# Side-chain substitutions in a minibinder against a Yersiniaceae DUF559 protein

Target, a DUF559 domain-containing protein from Yersiniaceae: MFNDSKQKELRKDLRGNLTYPEFVLWQAVRCKALGVKFRRQHGIGRYIVDFYAGEVRLVVELDGESHFSEEGMAADKIRTDFLCDSGMKVIRFTNLQVMQELPEVIEHLRCEIVRRKTMLTF

Starting design, a 74-residue minibinder: SREELEDELEYLKEDVRDFEQAIRTVAAFEARIAAGEKLSPEDREEYEYYKNGAVVEYPATKERYEKLKARLQQ

Computed backbone of the complex, before any changes:
């Protein structure tokens, strides 16, 4: 069992704040706005994911520019492989996509939610 | 149902926390403006977003949170 003390949720609680792009996306998905319940800062195994819709096993994460370093990309791959092996679909958006292309981000999420609802019903 | 109300209470609690942080963020931007700073376009966008959204919505959101919290504690 991995050490939960490294969970992103604990670090966010200690600092207390969503980033501005995270705030913007949350307002667009909260209260079943896309037809499924999202949770924020949800724990899956050793990881805390930014947004999670359990009904469709969908993880949504926002990546800042630091995630494009070689070390950040390698860590992202290990994290994504774990989540996918756990039955999750992981979708990543950049902060710029949320801030500049929010309608496209939301449409991508709507399409994926529909696709996964169909797949999980059978 | 009670489960649906408890889910709503969790959303409201998160909204209250987020809106209170947005209010503090607006206050910090306003202090910078009062000191003579011209905000970057990105900072102006964030400031206006919070000022016109969370700050406006906060009083009603807080009231609904406190009322639902009290109701579910009975």
């Amino acid at each position: 069992m991995f050490n939960d003390s490294k969970q992103k949720e604990l670090r966010k609680d200690l600092r207390g704040n969503l980033t501005y792009p995270e705030f913007v996306l949350w307002q667009a998905v909260r209260c079943k706005a896309l037809g499924v319940k999202f949770r924020r800062q949800h724990g899956i195994g050793r990881y805390i994911v930014d947004f999670y819709a359990g009904e469709v096993r969908l993880v949504v994460e926002l990546d800042g520019e630091s995630h494009f370093s070689e070390e950040g990309m390698a860590a992202d791959k290990i994290r994504t492989d774990f989540l996918c092996d756990s039955g999750m679909k992981v979708i990543r958006f950049t902060n710029l996509q949320v801030m500049q292309e929010l309608p496209e981000v939301i449409e991508h999420l709507r399409c994926e939610i529909v696709r996964r609802k169909t797949m999980l019903t059978f | 149902s009670r489960e649906e109300l408890e889910d709503e209470l969790e959303y409201l609690k998160e909204d209250v926390r987020d809106f209170e942080q947005a209010i503090r963020t607006v206050a910090a931007f306003e202090a910078r403006i009062a000191a003579g700073e011209k905000l970057s376009p990105e900072d102006r966008e964030e400031y206006e977003y919070y000022k016109n959204g969370a700050v406006v919505e906060y009083p009603a959101t807080k009231e609904r949170y406190e009322k639902l919290k009290a109701r579910l504690q009975q």

The site has two chemical characters. Target Tyr20, Phe23 and Val24 form a hydrophobic helical patch, met mainly by Glu46, Tyr49 and Tyr50 on binder helix 2. Target loops supply the basic residues Arg30, Lys37 and Arg40, which face acidic side chains on binder helix 1.

All structures and outcomes here are computed, and none comes from an assay. Each trial is compared with the template, meaning the best design so far.

## A54P

The predicted binding call for A54P is a gain. Ala54 on binder helix 2 only grazes target Phe23, whereas proline rests against it, and the added nonpolar contact probably explains the benefit. Meanwhile, binder Tyr11 loses contact with target Lys37, and binder Glu14 loses its salt bridge to target Arg40. A54P enters the template.

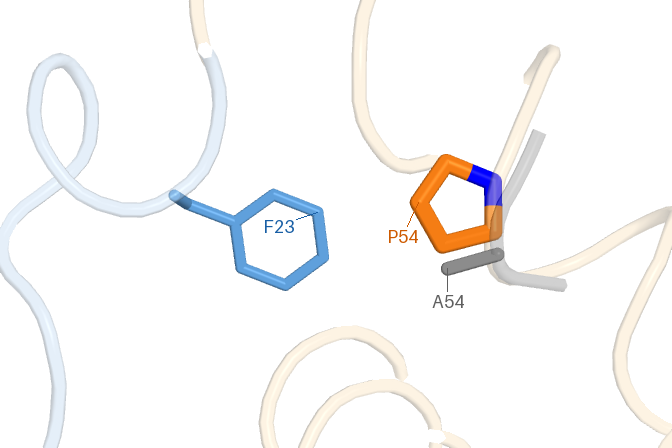
A54P beside target Phe23, with the old side chain in gray, the new one in orange and the target in blue. The close-ups each come from a single predicted structure, whose polar contacts are dashed; some don't hold up in repeat predictions, and the text doesn't count them.

## E45Q

In silico, the E45Q variant's affinity is on par with the template's. Both side chains merely brush target Tyr20 and Met99 from helix 2, so the charge appears to contribute little. Glu45 stays.

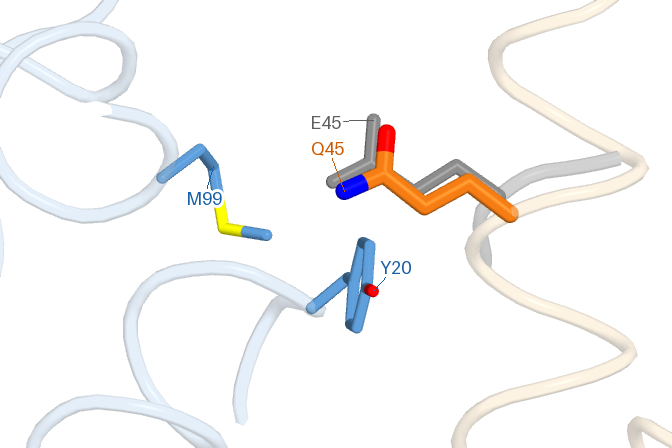
E45Q with target Tyr20 and Met99.

## F19Y

F19Y seems to leave predicted affinity intact. Either ring on helix 1 lies against target Phe23, and the added hydroxyl finds no steady partner on the target. The template keeps Phe19.

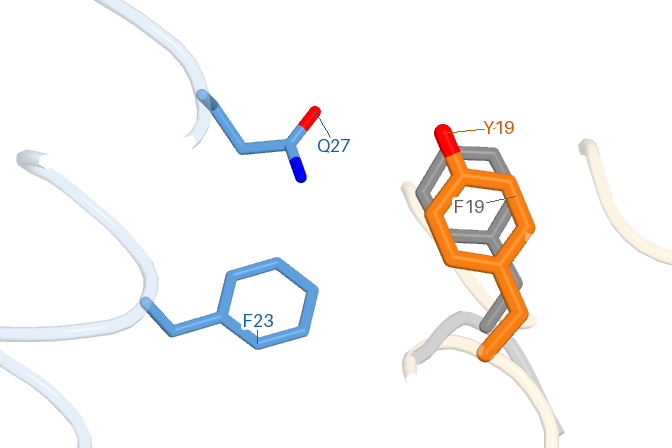
F19Y with target Phe23 and Gln27.

## F19N

As modelled, the F19N variant looks like neither a better nor a worse binder than the template. Asparagine gives up the contact with target Phe23, while binder Tyr11 regains target Lys37. The ring seems dispensable, perhaps because several other binder residues cover Phe23. The substitution is not kept.

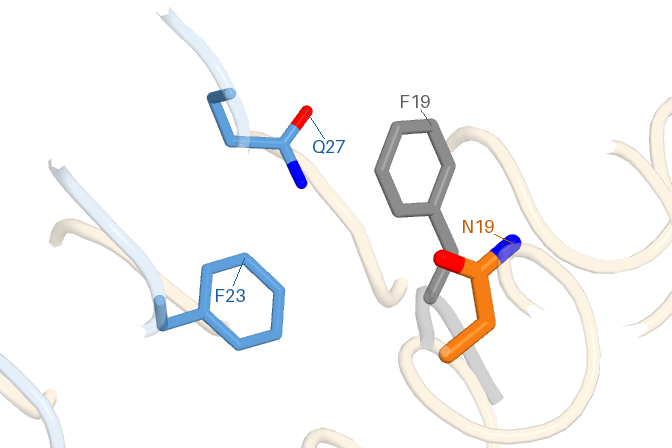
F19N with target Phe23 and Gln27.

## D15Q

If the binder undergoes D15Q, its complex with the target is expected to form far more readily. Asp15 on helix 1 makes a salt bridge with target Arg30. Glutamine instead lies along that arginine and hydrogen-bonds to target Gln27, while binder Tyr11 gains a backbone hydrogen bond with Arg30.

Glutamine is one methylene longer, and its amide can both donate and accept hydrogen bonds. That reach and versatility plausibly outweigh the lost charge pair. D15Q is carried forward.

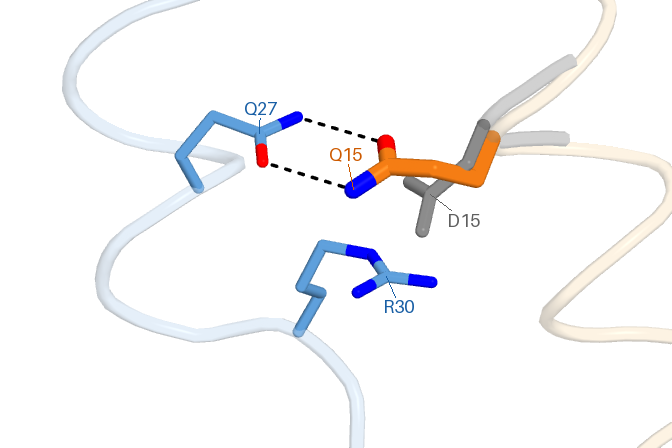
D15Q with target Gln27 and Arg30.

## Q15Y

With Q15Y on the binder, predicted affinity falls far below the template's. The variant cannot be placed reliably, so its contacts are unknown. A rigid ring may not fit where glutamine meets target Gln27 and Arg30. Gln15 stays.

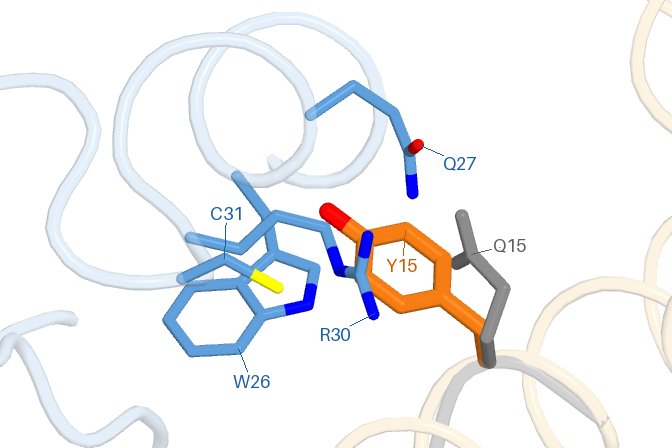
Q15Y laid onto the template's pose, with target Trp26, Gln27, Arg30 and Cys31.

## Q15T

The computed binding call for Q15T is a large loss. Threonine hydrogen-bonds to target Arg30 but misses Gln27, and binder Tyr11 loses its backbone bond with Arg30. New contacts from binder Asp7 to target Lys37 and from Tyr11 to target Trp26 do not compensate. Polarity without glutamine's reach appears insufficient, and the template is unchanged.

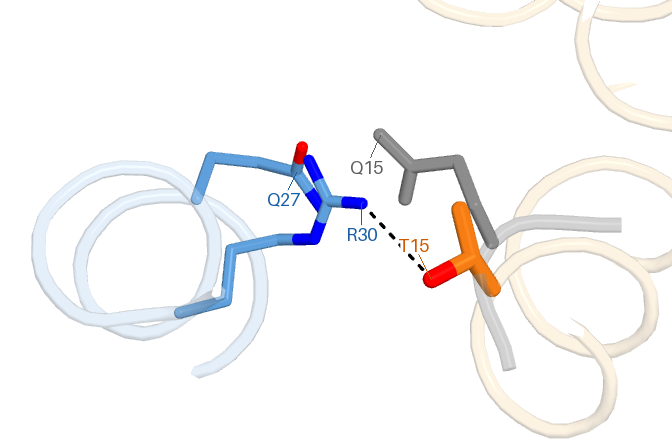
Q15T with target Gln27 and Arg30.

## Y11D+D18L

In silico, the affinity of Y11D+D18L is level with the template's. On helix 1, Asp11 keeps tyrosine's contact with target Cys31 and replaces the backbone bond to target Arg30 with a salt bridge. Binder Asp18 ordinarily pairs with target Arg40 and hydrogen-bonds to target Trp26. Leucine forfeits both bonds and settles against target Leu18, Phe23 and Arg40, while binder Glu14 recovers its Arg40 salt bridge.

These exchanges may cancel, or each may matter little. The pair is not adopted.

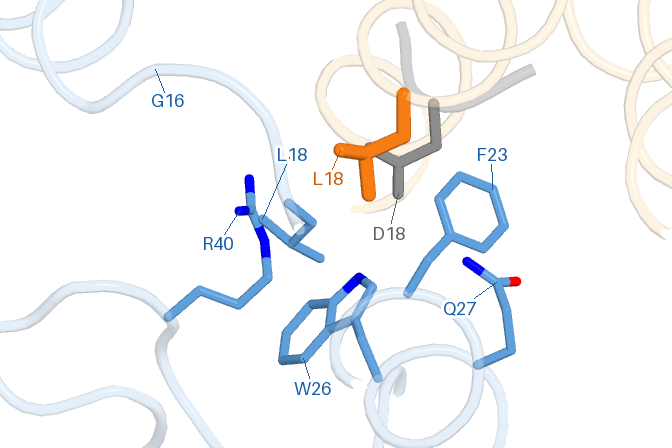
D18L with target Gly16, Leu18, Phe23, Trp26, Gln27 and Arg40.

## D7E+Y11D

D7E+Y11D seems to enhance predicted affinity. Asp7, early in helix 1, has no steady target partner in the template, but the longer glutamate forms a salt bridge with target Lys37. Binder Asp11 pairs with the same lysine while preserving the backbone bond with target Arg30 and the contact with Cys31.

Two carboxylates around one lysine offer a likely explanation, although neither substitution is tested alone. Both enter the template.

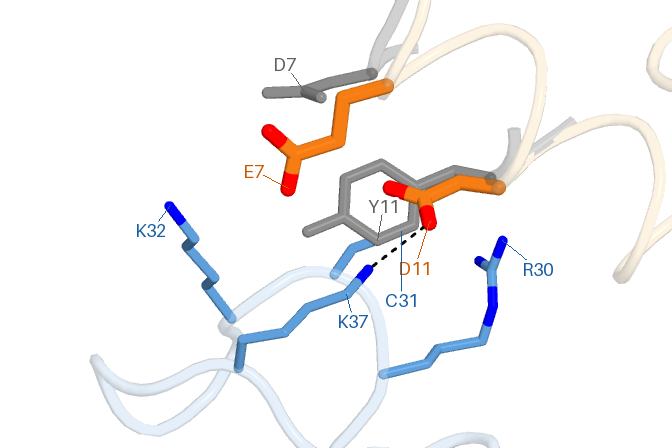
D7E+Y11D with target Arg30, Cys31, Lys32 and Lys37.

## Q15W

The Q15W variant looks, in prediction, like a far worse binder than the template. Glutamine's contacts with target Gln27 and Arg30 disappear, and the binder takes a different pose with tryptophan against target Phe23, Trp26 and Arg40. The indole is probably too bulky for the original arrangement. Gln15 is retained.

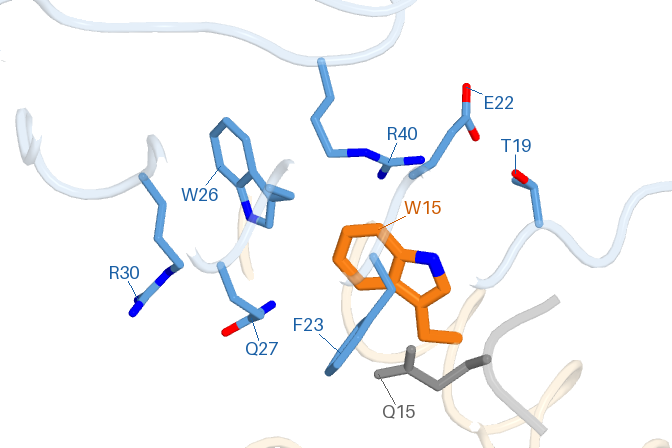
Q15W with target Thr19, Glu22, Phe23, Trp26, Gln27, Arg30 and Arg40.

## Q21T+E46V

If the binder undergoes Q21T+E46V, the complex is predicted to form far less readily. Gln21 on helix 1 rests on target Asn17 and hydrogen-bonds to the backbone of target Leu18. The shorter threonine loses that bond and scarcely reaches Asn17. On helix 2, Val46 touches target Tyr20, as glutamate does.

Both new residues are beta-branched, which helices generally disfavor, but their shares of the loss cannot be separated. Neither is kept.

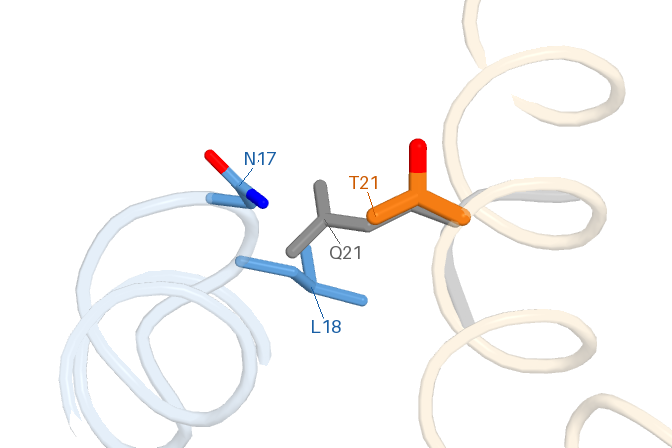
Q21T with target Asn17 and Leu18, the old binder laid onto the new pose.

## E45Y+E46R

With E45Y+E46R, computed affinity decreases relative to the template. Binder Tyr45 makes fuller contact with target Tyr20 than glutamate does, and Arg46 maintains its position's contact with that ring, so the contacts do not explain the loss. Removing two acids and adding a base may be unfavorable near a basic site. Both glutamates stay.

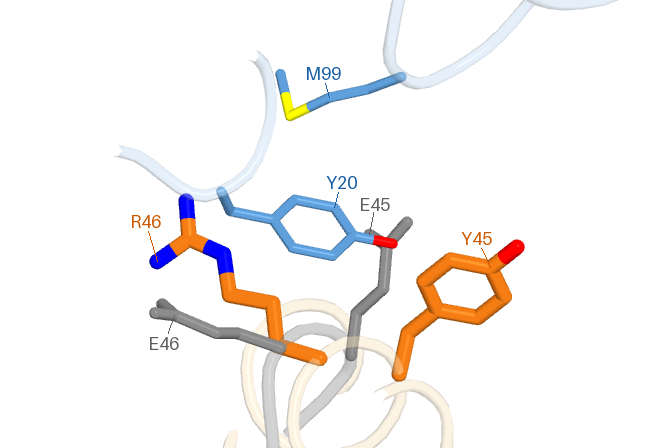
E45Y+E46R with target Tyr20 and Met99.

## E45A

The predicted binding call for E45A is no change. Glutamate's glancing contacts with target Tyr20 and Met99 give way to a backbone hydrogen bond with Tyr20. Most of this side chain appears unnecessary for binding, and the template stands.

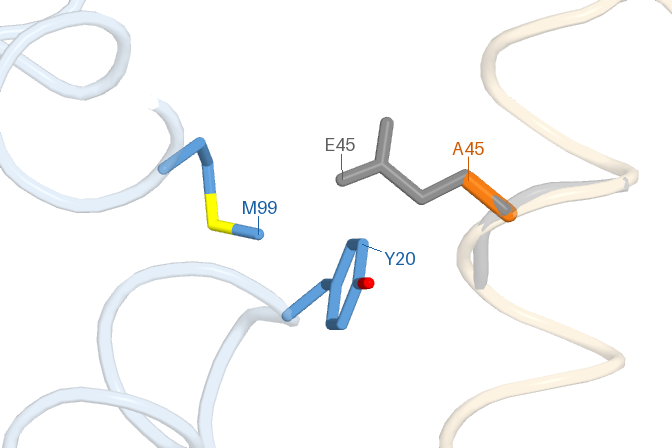
E45A with target Tyr20 and Met99.

## E45D

In silico, the E45D variant's affinity is comparable to the template's. Aspartate sits against target Tyr20 and adds both backbone and side-chain hydrogen bonds to it. These bring no evident benefit, possibly because they only replace bonds to water. E45D is not carried forward.

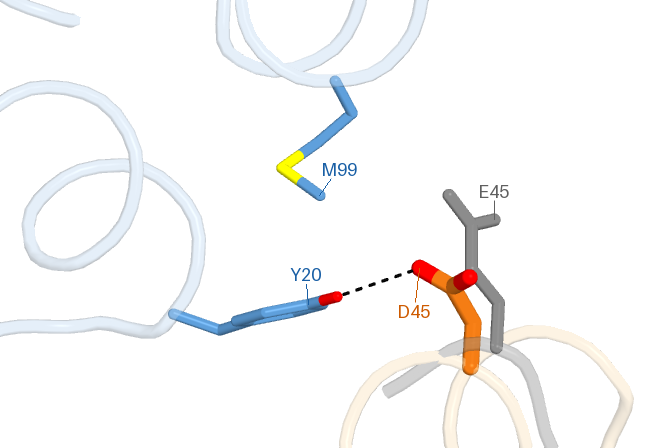
E45D with target Tyr20 and Met99.

## Y50I

Y50I seems to diminish predicted affinity sharply. Tyr50 on helix 2 contacts both target Tyr20 and Phe23, whereas isoleucine holds neither and the pose shifts. Binder Gln15 gains a hydrogen bond to target Arg30, but binder Glu7, Phe19 and Gln21 lose their links to target Lys37, Phe23 and Leu18, respectively. Tyr50 thus appears to help position the whole binder, and it stays.

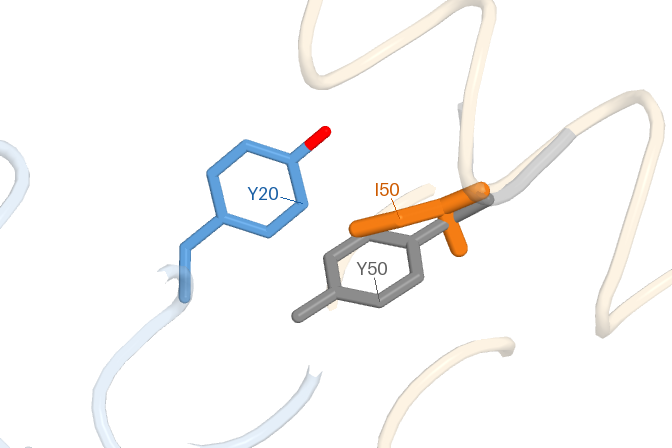
Y50I with target Tyr20, the old binder laid onto the new pose.

## E14F+P54V

As modelled, E14F+P54V looks like a much worse binder than the template. Phe14 on helix 1 cannot make glutamate's salt bridge and only skims target Arg40, while Val54 loses proline's contact with target Phe23. Binder Glu7 also releases target Lys37, and binder Asp11 loses its backbone bond with target Arg30 and its contact with Cys31. Either substitution could be responsible, and neither is adopted.

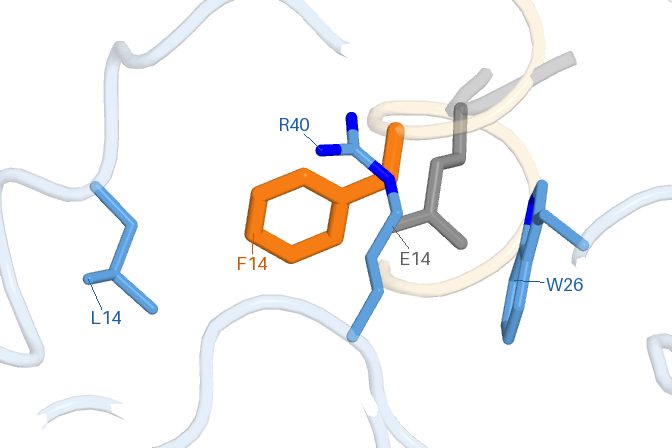
E14F with target Leu14, Trp26 and Arg40.

## Y50P

If the binder undergoes Y50P, the complex is expected to form far less readily. No dependable pose emerges. Proline removes the aromatic ring that meets target Tyr20 and Phe23 and, lacking a backbone NH, may also distort helix 2 at this point. The template keeps Tyr50.

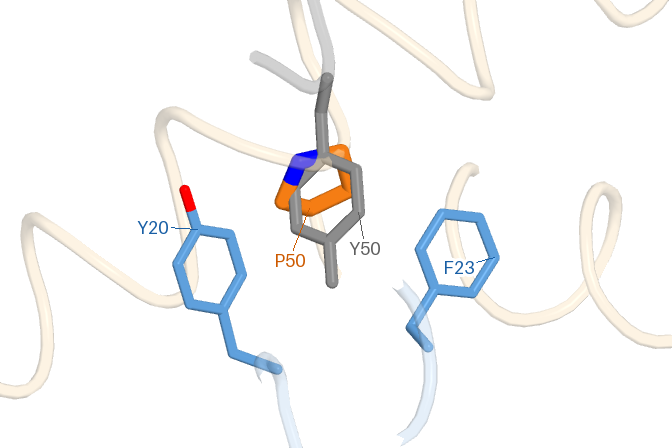
Y50P with target Tyr20 and Phe23.

## Q21N

With Q21N on the binder, predicted affinity roughly matches the template's. Asparagine loses the bond to the target Leu18 backbone but hydrogen-bonds to target Asn17, apparently an even exchange. Gln21 stays.

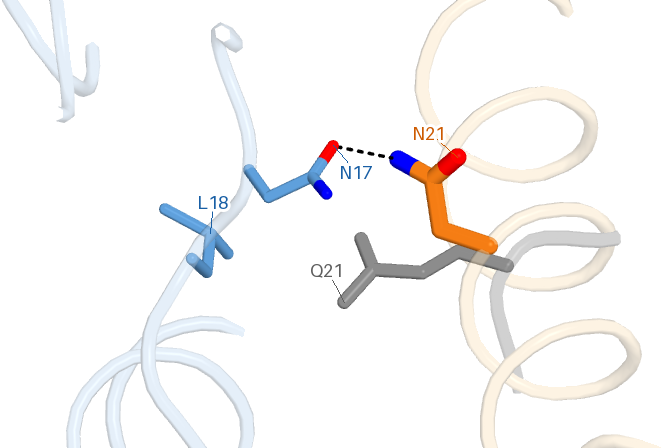
Q21N with target Asn17 and Leu18.

## E46D

The computed binding call for E46D is a large loss. Binder Glu46 lies against target Tyr20, but the aspartate variant yields no trustworthy placement for comparison. Since the charge is conserved, shorter reach or aspartate's lower helix propensity may be the cause. Glu46 is retained.

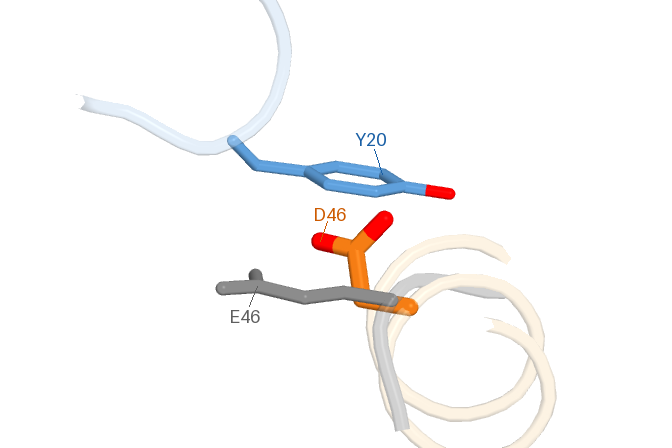
E46D laid onto the template's pose, with target Tyr20.

## The final design and what the target favors

The best design overall is D7E+Y11D+D15Q+A54P. It has a confidently modelled interface and is predicted to bind far better than the starting design.

Final sequence: SREELEEELEDLKEQVRDFEQAIRTVAAFEARIAAGEKLSPEDREEYEYYKNGPVVEYPATKERYEKLKARLQQ

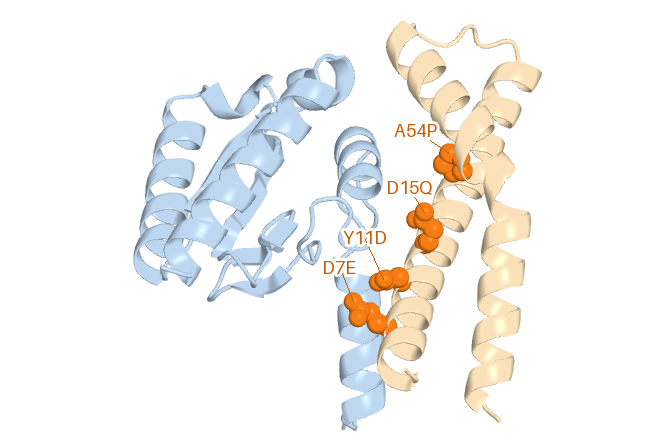
The final complex, with the target in pale blue, the binder in pale orange and the side chains that differ from the start as orange spheres.

On binder helix 1, the predictions favor acids facing the target's basic loops: Glu7 and Asp11 toward Lys37, and Glu14 and Asp18 toward Arg40. Between them, position 15 favors neutral glutamine, which reaches target Gln27 while lying along Arg30. Aspartate, threonine, tyrosine and tryptophan all fare far worse there. Position 21 accepts either amide side chain as a hydrogen-bonding partner for the target's Asn17–Leu18 loop.

On binder helix 2, the predictions favor glutamate at 46 against target Tyr20, tyrosine at 50 across Tyr20 and Phe23, and proline at 54 against Phe23. Binder Tyr49 also covers this patch, though it is never varied. Binder positions 19 and 45 tolerate every single substitution tried and offer no evident gain. The changes to avoid are replacing Gln15, removing the Tyr50 ring and shortening Glu46, along with the pairs Q21T+E46V, E45Y+E46R and E14F+P54V.